Student: What is the target, and where does the binder sit?

Tutor: It is a UVR domain-containing protein from Spirochaetota, possibly just one domain. The site is a largely helical surface mixing hydrophobic and charged side chains. All structures and binding effects here are predictions and may be mistaken.

Student: The target sequence is MLQNEGIMFYYRYLHLFQVGDYERTIRDTEHNLKICELAEKYCEKDDDPMVILQYRPYILRMNAISKAMISLHKNLKAMAQQILESAINSINEIPEIDSPTFQFEKARSLNYLKAALNQVKEKEEGPVDKLRKELEEAVAEEDYERAAQLRDRINDLTQE

The starting minibinder, our first baseline, is MDKEALRIRQERIEEAAPQAIELLENSSPDDRDEIKKIVSDFFKAEGRLVKALIQQAIDEAES

Co-folded model of the target and the binder:
């Protein structure tokens, strides 16, 4: 019963994140992280709340990516980087649980956050960089009319 | 990438995650190489999605 209510919160914040409601995602994941702390501290192995701990890496990931998205929308890349790095460290510190669910969600969450971190750390693509990628795609598709238009736009932007 | 394409890709990823867990729970040691490839492909697809989401947020902040 208690686990089923926690699972419904997990699906809720997946939906909230998908629609871009990062503030509610943060609120709901922080609530579930508190439940994880209580379960770890006070619950015995056979208690239903111990099942939520298998998802702790997932909950931490969703909390972190939502905070990072808010920071990125404010053009605060350094803050987003710090949030993602801190979450990776926190996930690596979670006590291991011998279950396929925990092992999968831990590996998934680390892969997710590392991919996000790498993207935040890449040099910003400017408008010209985006057009160059579109030009490469147009050439690969043999759409030479679009390629010529894209090359003209690139030349216009770079002649100043 | 437009927001609808990202939404569809995320739905596909979230549908695949419980299937991957079920495979891990039901697999034998003899299936390890096949399961590792399925999980690796899932992680690659999710990584690409996350990078696109991050880049979209960066682009929106600059526009």

The first design makes the binder substitutions p.Glu14Lys and p.Glu46Asp. Both glutamates form salt bridges with target Arg108; Glu14 also touches target Leu14, and Glu46 target Tyr112. Is the interaction likely to be reinforced?

Tutor: No, likely undermined, and badly. No reliable pose emerges. Reversing one charge and shortening the other side chain may leave Arg108 poorly paired.

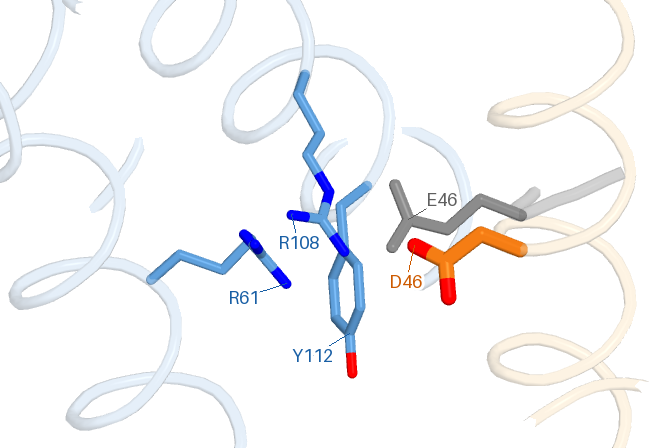
Binder p.Glu46Asp, overlaid on the baseline pose near target Arg61, Arg108 and Tyr112, with the old side chain gray, the new orange and the target blue. Each close-up shows one of several predicted models, with close polar atoms joined by dashes; some don't hold up in repeat predictions, and the text doesn't count them.

Student: Binder Phe43 touches target Phe104, Ala107, Arg108 and Asn111, and Val50 touches target Tyr112 and Ala116. Do p.Phe43Leu and p.Val50Trp cost us anything?

Tutor: Yes, predicted binding is lost. Leu43 keeps Arg108 and Asn111, while Trp50 meets target Phe17, Ile65 and Tyr112. Binder Ala57 and Glu60 lose target His73, so the bulky indole may be lifting that end of the helix.

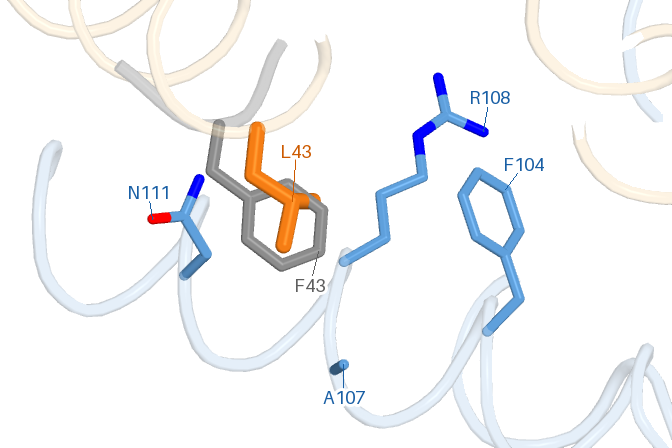
Binder p.Phe43Leu beside target Phe104, Ala107, Arg108 and Asn111.

Student: Next, p.Glu14Arg removes the acid facing target Arg108, and p.Lys51Met replaces a lysine lying against target Ala115 and Gln119. Is this worse than the baseline?

Tutor: Yes, predicted to be far worse, with no dependable pose. Arginine facing arginine is a plausible cause, though the methionine may contribute.

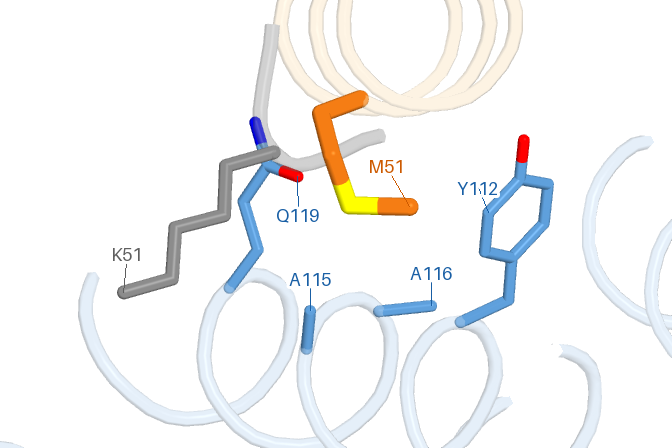
Binder p.Lys51Met near target Tyr112, Ala115, Ala116 and Gln119.

Student: Binder Glu46 pairs with target Arg108, while Asp59 has no lasting contact. Up, down or flat after p.Glu46Tyr and p.Asp59Trp?

Tutor: Sharply down in the prediction, and the binder's placement becomes uncertain. Tyrosine cannot supply the charge for that salt bridge, which may be the problem.

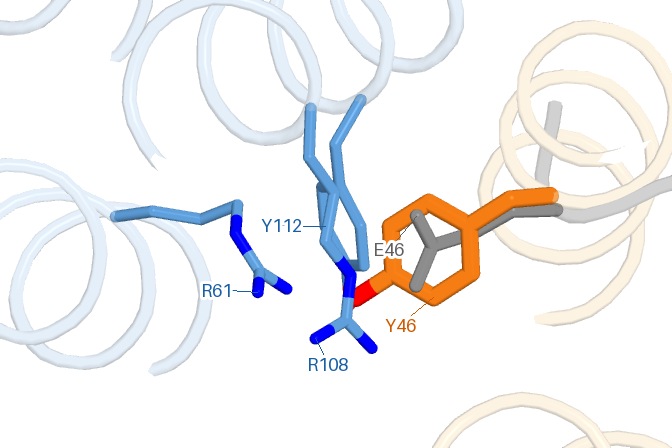
Binder p.Glu46Tyr, overlaid on the baseline pose near target Arg61, Arg108 and Tyr112.

Student: Binder Gln10 grazes target Phe17 and Gln18, and Phe42 rests on target Phe104 and Arg108. Good or bad: p.Gln10Asp with p.Phe42Tyr?

Tutor: Very bad for predicted binding, leaving no trustworthy pose. Burying tyrosine's hydroxyl could be costly, but the aspartate's effect can't be separated out.

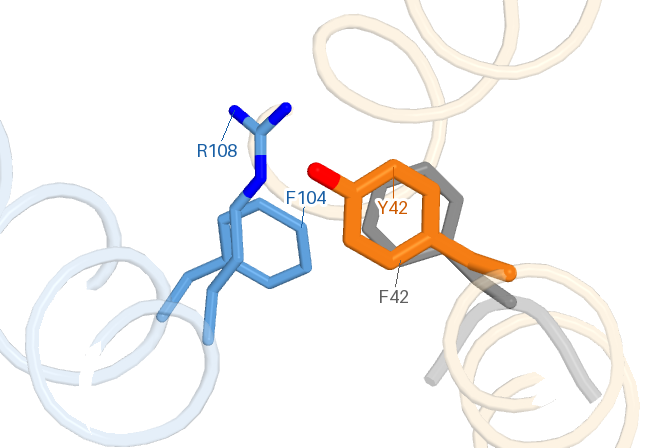
Binder p.Phe42Tyr, overlaid on the baseline pose near target Phe104 and Arg108.

Student: Binder Ala17 skims target Phe104 and Arg108, and Ile21 leans on Phe104. True or false: p.Ala17Glu with p.Ile21Gln changes binding very little.

Tutor: False; predicted binding deteriorates greatly, and no pose is convincing. Polar groups probably make poor neighbors for that phenyl ring.

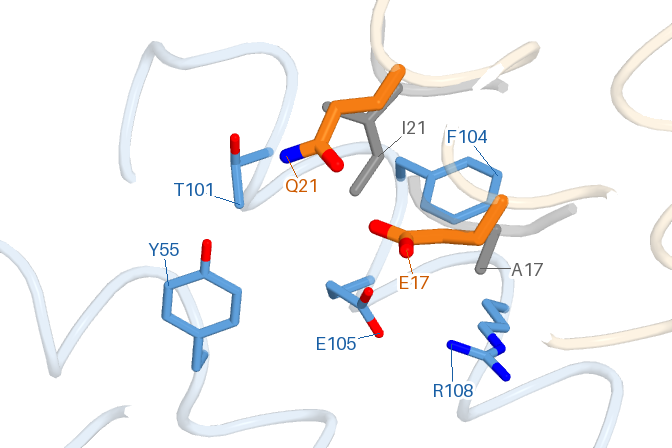
Binder p.Ile21Gln and p.Ala17Glu, overlaid on the baseline pose near target Thr101, Phe104, Glu105 and Arg108.

Student: Binder Pro18 has no steady contact, while Ile54 touches target Leu72, Ala116, Gln119 and Val120. Are p.Pro18Ala and p.Ile54Val likely to reinforce the interaction?

Tutor: Yes, likely reinforced, and both enter the baseline. Ala18 stays clear of the target, and Val54 keeps Ala116 and Gln119, so the contacts don't explain the gain. Removing proline may steady the first helix, or valine may fit more easily.

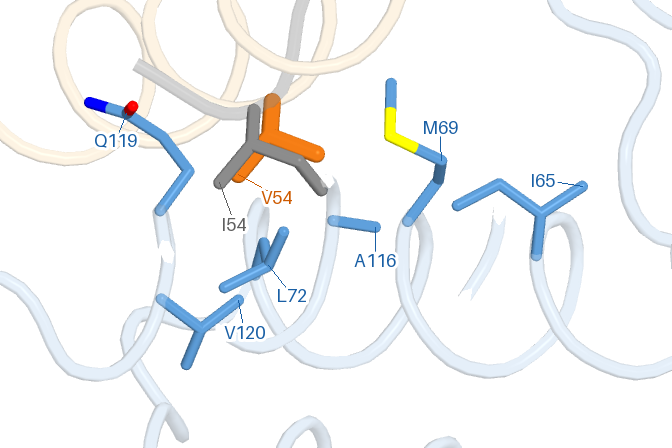
Binder p.Ile54Val near target Leu72, Ala116, Gln119 and Val120.

Student: Binder Phe43 and Glu46 still both touch target Arg108, with Phe43 also against Phe104 and Asn111, and Glu46 against Tyr112. Do p.Phe43Tyr and p.Glu46Asp cost anything?

Tutor: Yes, much predicted binding is lost. Tyr43 keeps its backbone hydrogen bond to Asn111 but stops nestling against it. Asp46 keeps the salt bridge but loses the close fit with Arg108 and Tyr112, suggesting that charge alone is not enough.

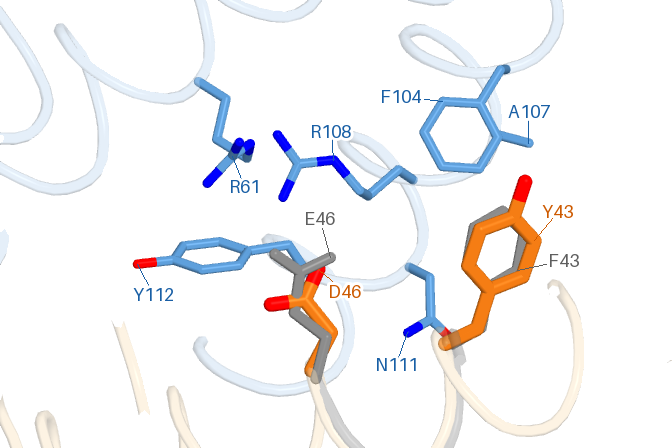
Binder p.Phe43Tyr and p.Glu46Asp near target Phe104, Arg108, Asn111 and Tyr112.

Student: What about p.Glu14Val with p.Glu46Asn, neutralizing both partners of target Arg108? Is that worse than the baseline?

Tutor: Yes, far worse as modelled, without a credible pose. Neither replacement can form a salt bridge, so an anchor is probably gone.

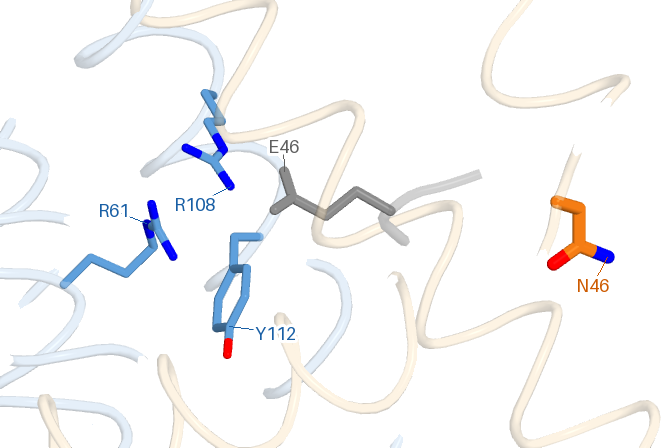
Binder p.Glu46Asn, overlaid on the baseline pose near target Arg61, Arg108 and Tyr112.

Student: Binder Glu14 contacts target Leu14 and Arg108, and Ala17 now sits against target Phe104. Up, down or flat after p.Glu14Ala and p.Ala17Ile?

Tutor: Predicted binding is well down. Ala14 keeps only Leu14. Ile17 reaches Phe104 and Arg108, but binder Phe42 loses both, so crowding may compound the missing salt bridge.

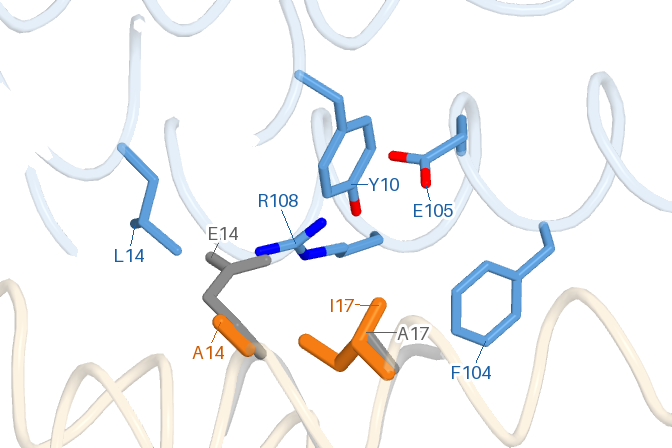
Binder p.Ala17Ile and p.Glu14Ala near target Leu14, Phe104 and Arg108.

Student: Binder Leu24 lies on target Phe104, and Leu53 brushes target Phe17 and Met69. Good or bad: p.Leu24Val with p.Leu53Phe?

Tutor: Bad, by the prediction. Val24 only grazes target Pro100, and Phe53 only Met69. Valine seems too short to cover Phe104, and the new ring gains nothing evident.

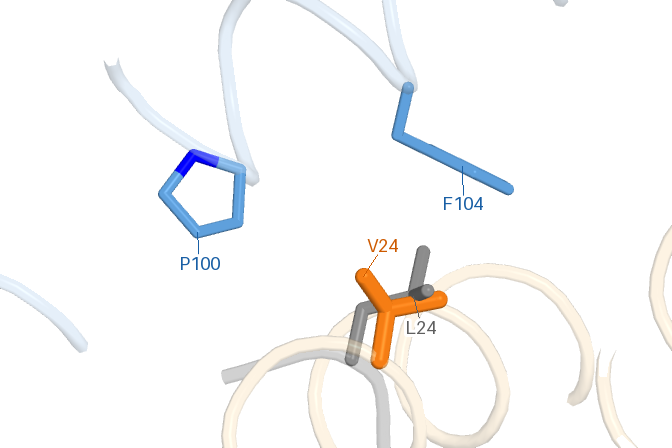
Binder p.Leu24Val beside target Pro100 and Phe104.

Student: Binder Gln10 lightly touches target Leu14, Phe17 and Gln18, and Glu14 pairs with target Arg108. True or false: p.Gln10Leu with p.Glu14Lys changes little.

Tutor: False; computed binding deteriorates steeply. Leu10 settles against Gln18, and Lys14 against target Tyr11 and Leu14. That packing apparently cannot replace the salt bridge.

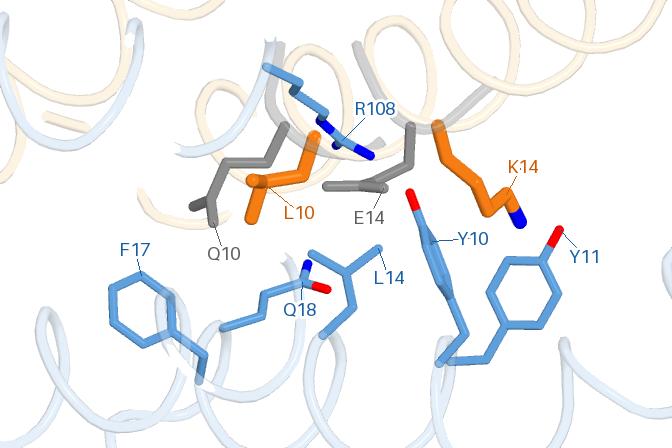
Binder p.Glu14Lys and p.Gln10Leu near target Tyr11, Leu14, Gln18 and Arg108.

Student: Now p.Glu14Lys, replacing that same partner of Arg108, comes with p.Glu62Ile, which removes an acid near target Glu124. Is the interaction likely to be reinforced?

Tutor: No, likely undermined. Lys14 keeps only target Leu14, Ile62 just skims target Asn75, and binder Ala17 and Glu25 lose contacts around target Phe104 and Pro100. Any relief from repulsion seems outweighed by a loosened first helix.

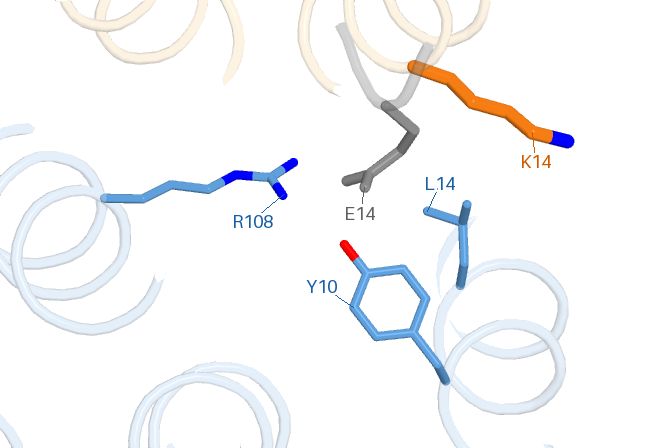
Binder p.Glu14Lys near target Tyr10, Leu14 and Arg108.

Student: Binder Gln10 has only its light contacts around target Gln18, and Ala61 sits against target His73 and Asn75. Do p.Gln10Phe and p.Ala61Leu cost anything?

Tutor: Yes, some binding is expected to be lost. Phe10 merely brushes target Gln18 and Tyr112, and Leu61 keeps alanine's partners. The contacts offer no clear explanation.

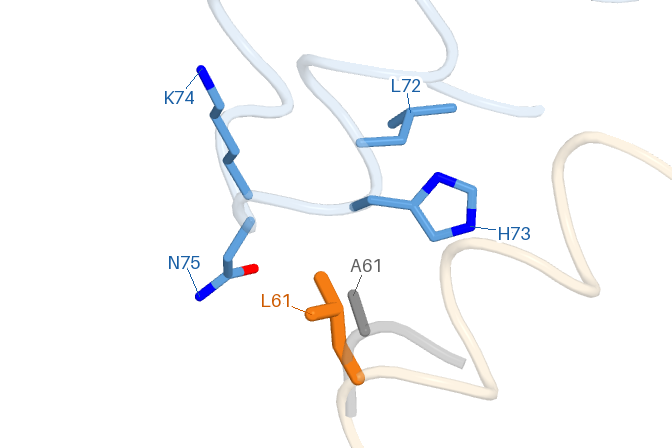
Binder p.Ala61Leu near target Leu72, His73, Lys74 and Asn75.

Student: Binder Ile21 touches target Phe104, and Ala61 still touches His73 and Asn75. Is the variant with p.Ile21Val and p.Ala61Tyr worse than the baseline?

Tutor: Yes, predicted to be much worse. Val21 keeps Phe104 and adds target Thr101, while Tyr61 trades His73 for target Lys74. Position 61 may lack room for a large side chain, though valine could share the blame.

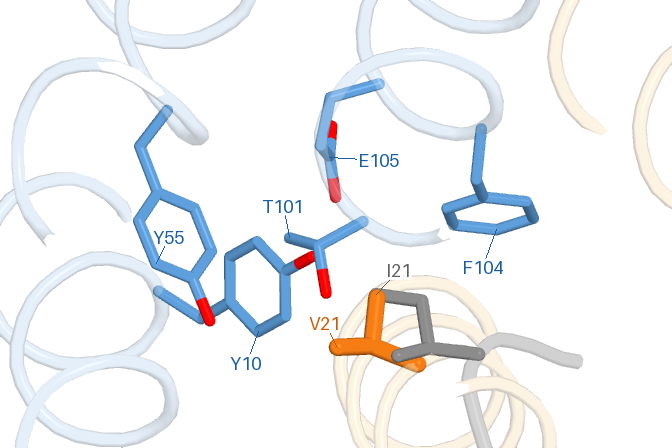
Binder p.Ile21Val near target Thr101, Phe104 and Glu105.

Student: Binder Phe43 spans target Phe104, Ala107, Arg108 and Asn111, and Val50 meets Tyr112 and Ala116. Up, down or flat after p.Phe43Leu and p.Val50Ala?

Tutor: Up in the prediction, so both join the baseline. Leu43 keeps Arg108 and Asn111, and Ala50 keeps Tyr112. Binder Glu14 gains a hydrogen bond to target Tyr58 and a salt bridge with target Arg61. Leu43 fared poorly alongside Trp50, on an earlier baseline, so a small residue at 50 may let the helices settle closer.

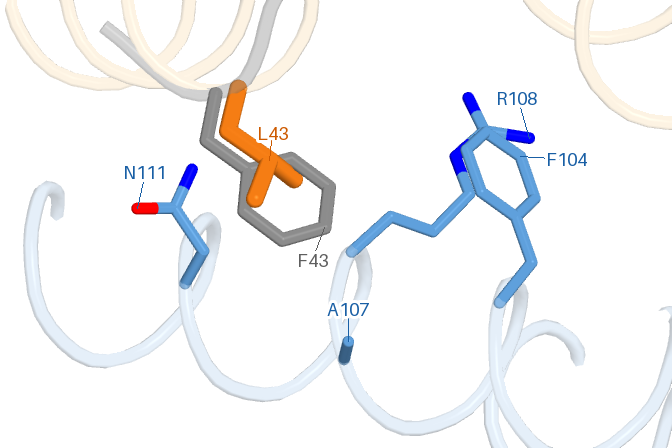
Binder p.Phe43Leu near target Phe104, Ala107, Arg108 and Asn111.

Student: Binder Gln10 grazes target Phe17 and Gln18, and Ala50 rests on target Tyr112. Good or bad: p.Gln10Leu with p.Ala50Leu?

Tutor: Very bad, as modelled. Leu10 skims target Leu14 and Gln18, and Leu50 touches target Ile65, Tyr112 and Ala116. The pose shifts, and binder Glu14 loses Tyr58. Like tryptophan, leucine may act as a wedge here.

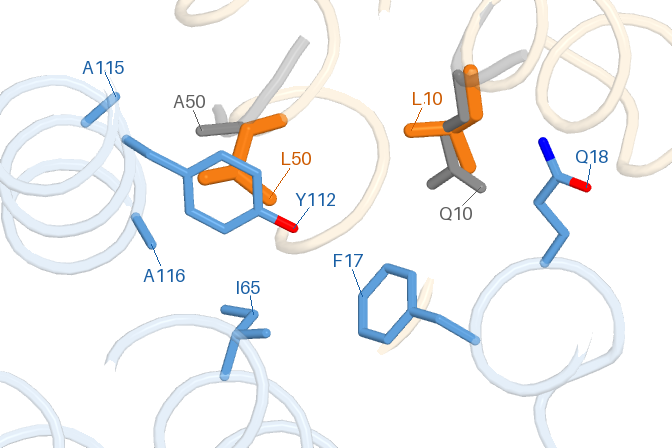
Binder p.Ala50Leu and p.Gln10Leu near target Gln18, Ile65, Tyr112 and Ala116.

Student: Binder Val39 touches target Phe104, and Leu53 now sits against target Phe17 and Met69. True or false: p.Val39Trp with p.Leu53Trp changes little.

Tutor: False; predicted binding deteriorates greatly. Trp39 still meets Phe104, while Trp53 keeps Phe17 but swaps Met69 for target Gln18. The indoles may be too large for these spaces.

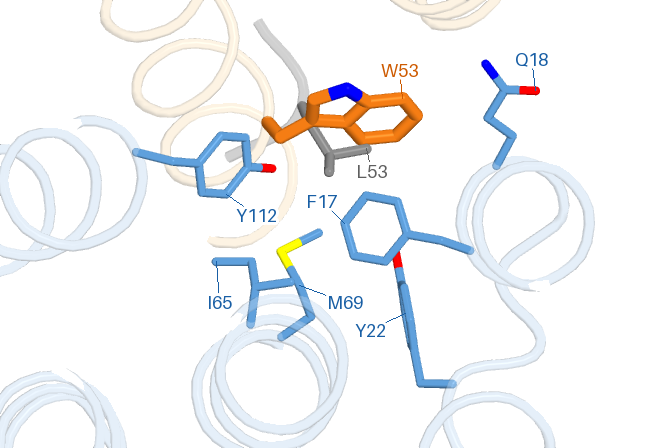
Binder p.Leu53Trp near target Phe17, Gln18 and Met69.

Student: Which design is best overall?

Tutor: The one carrying p.Pro18Ala, p.Phe43Leu, p.Val50Ala and p.Ile54Val. It has a confidently modelled interface and is predicted to bind far better than the start.

Its sequence is MDKEALRIRQERIEEAAAQAIELLENSSPDDRDEIKKIVSDFLKAEGRLAKALVQQAIDEAES

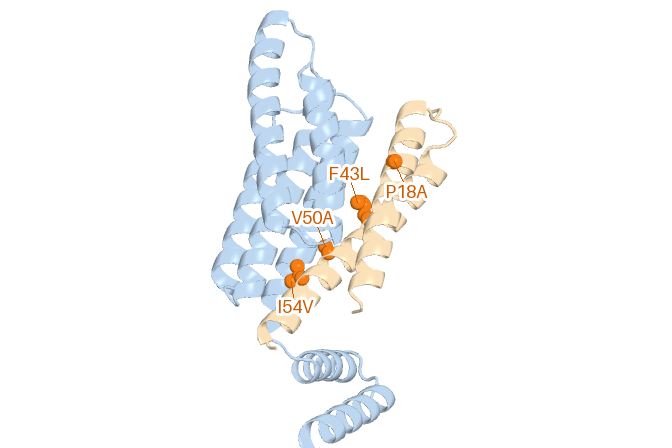
The final complex, with the target pale blue, the binder pale orange and side chains that differ from the start as orange spheres.

Student: So what does this target want from a binder?

Tutor: The predictions favor glutamates at binder positions 14 and 46, where they pair with target Arg61 and Arg108. They also favor a hydrophobic cover for target Phe104, made of binder Ala17, Ala20, Ile21, Leu24, Val39 and Phe42.

Along the second helix, modest nonpolar side chains fare best: Leu43 by target Asn111, Ala50 by Tyr112, Leu53 by Phe17 and Met69, Val54 by Ala116, and Ala57 and Ala61 by His73. Binder Glu25, Gln55 and Glu60 add hydrogen bonds to target Thr101, Gln119 and His73, respectively.

The predictions argue against removing, reversing or shortening the two central acids, placing polar groups beside Phe104, and adding bulk at binder positions 50, 53 or 61. Since substitutions came in pairs, each preference is an inference, but together they favor matched charges and a close fit over larger side chains.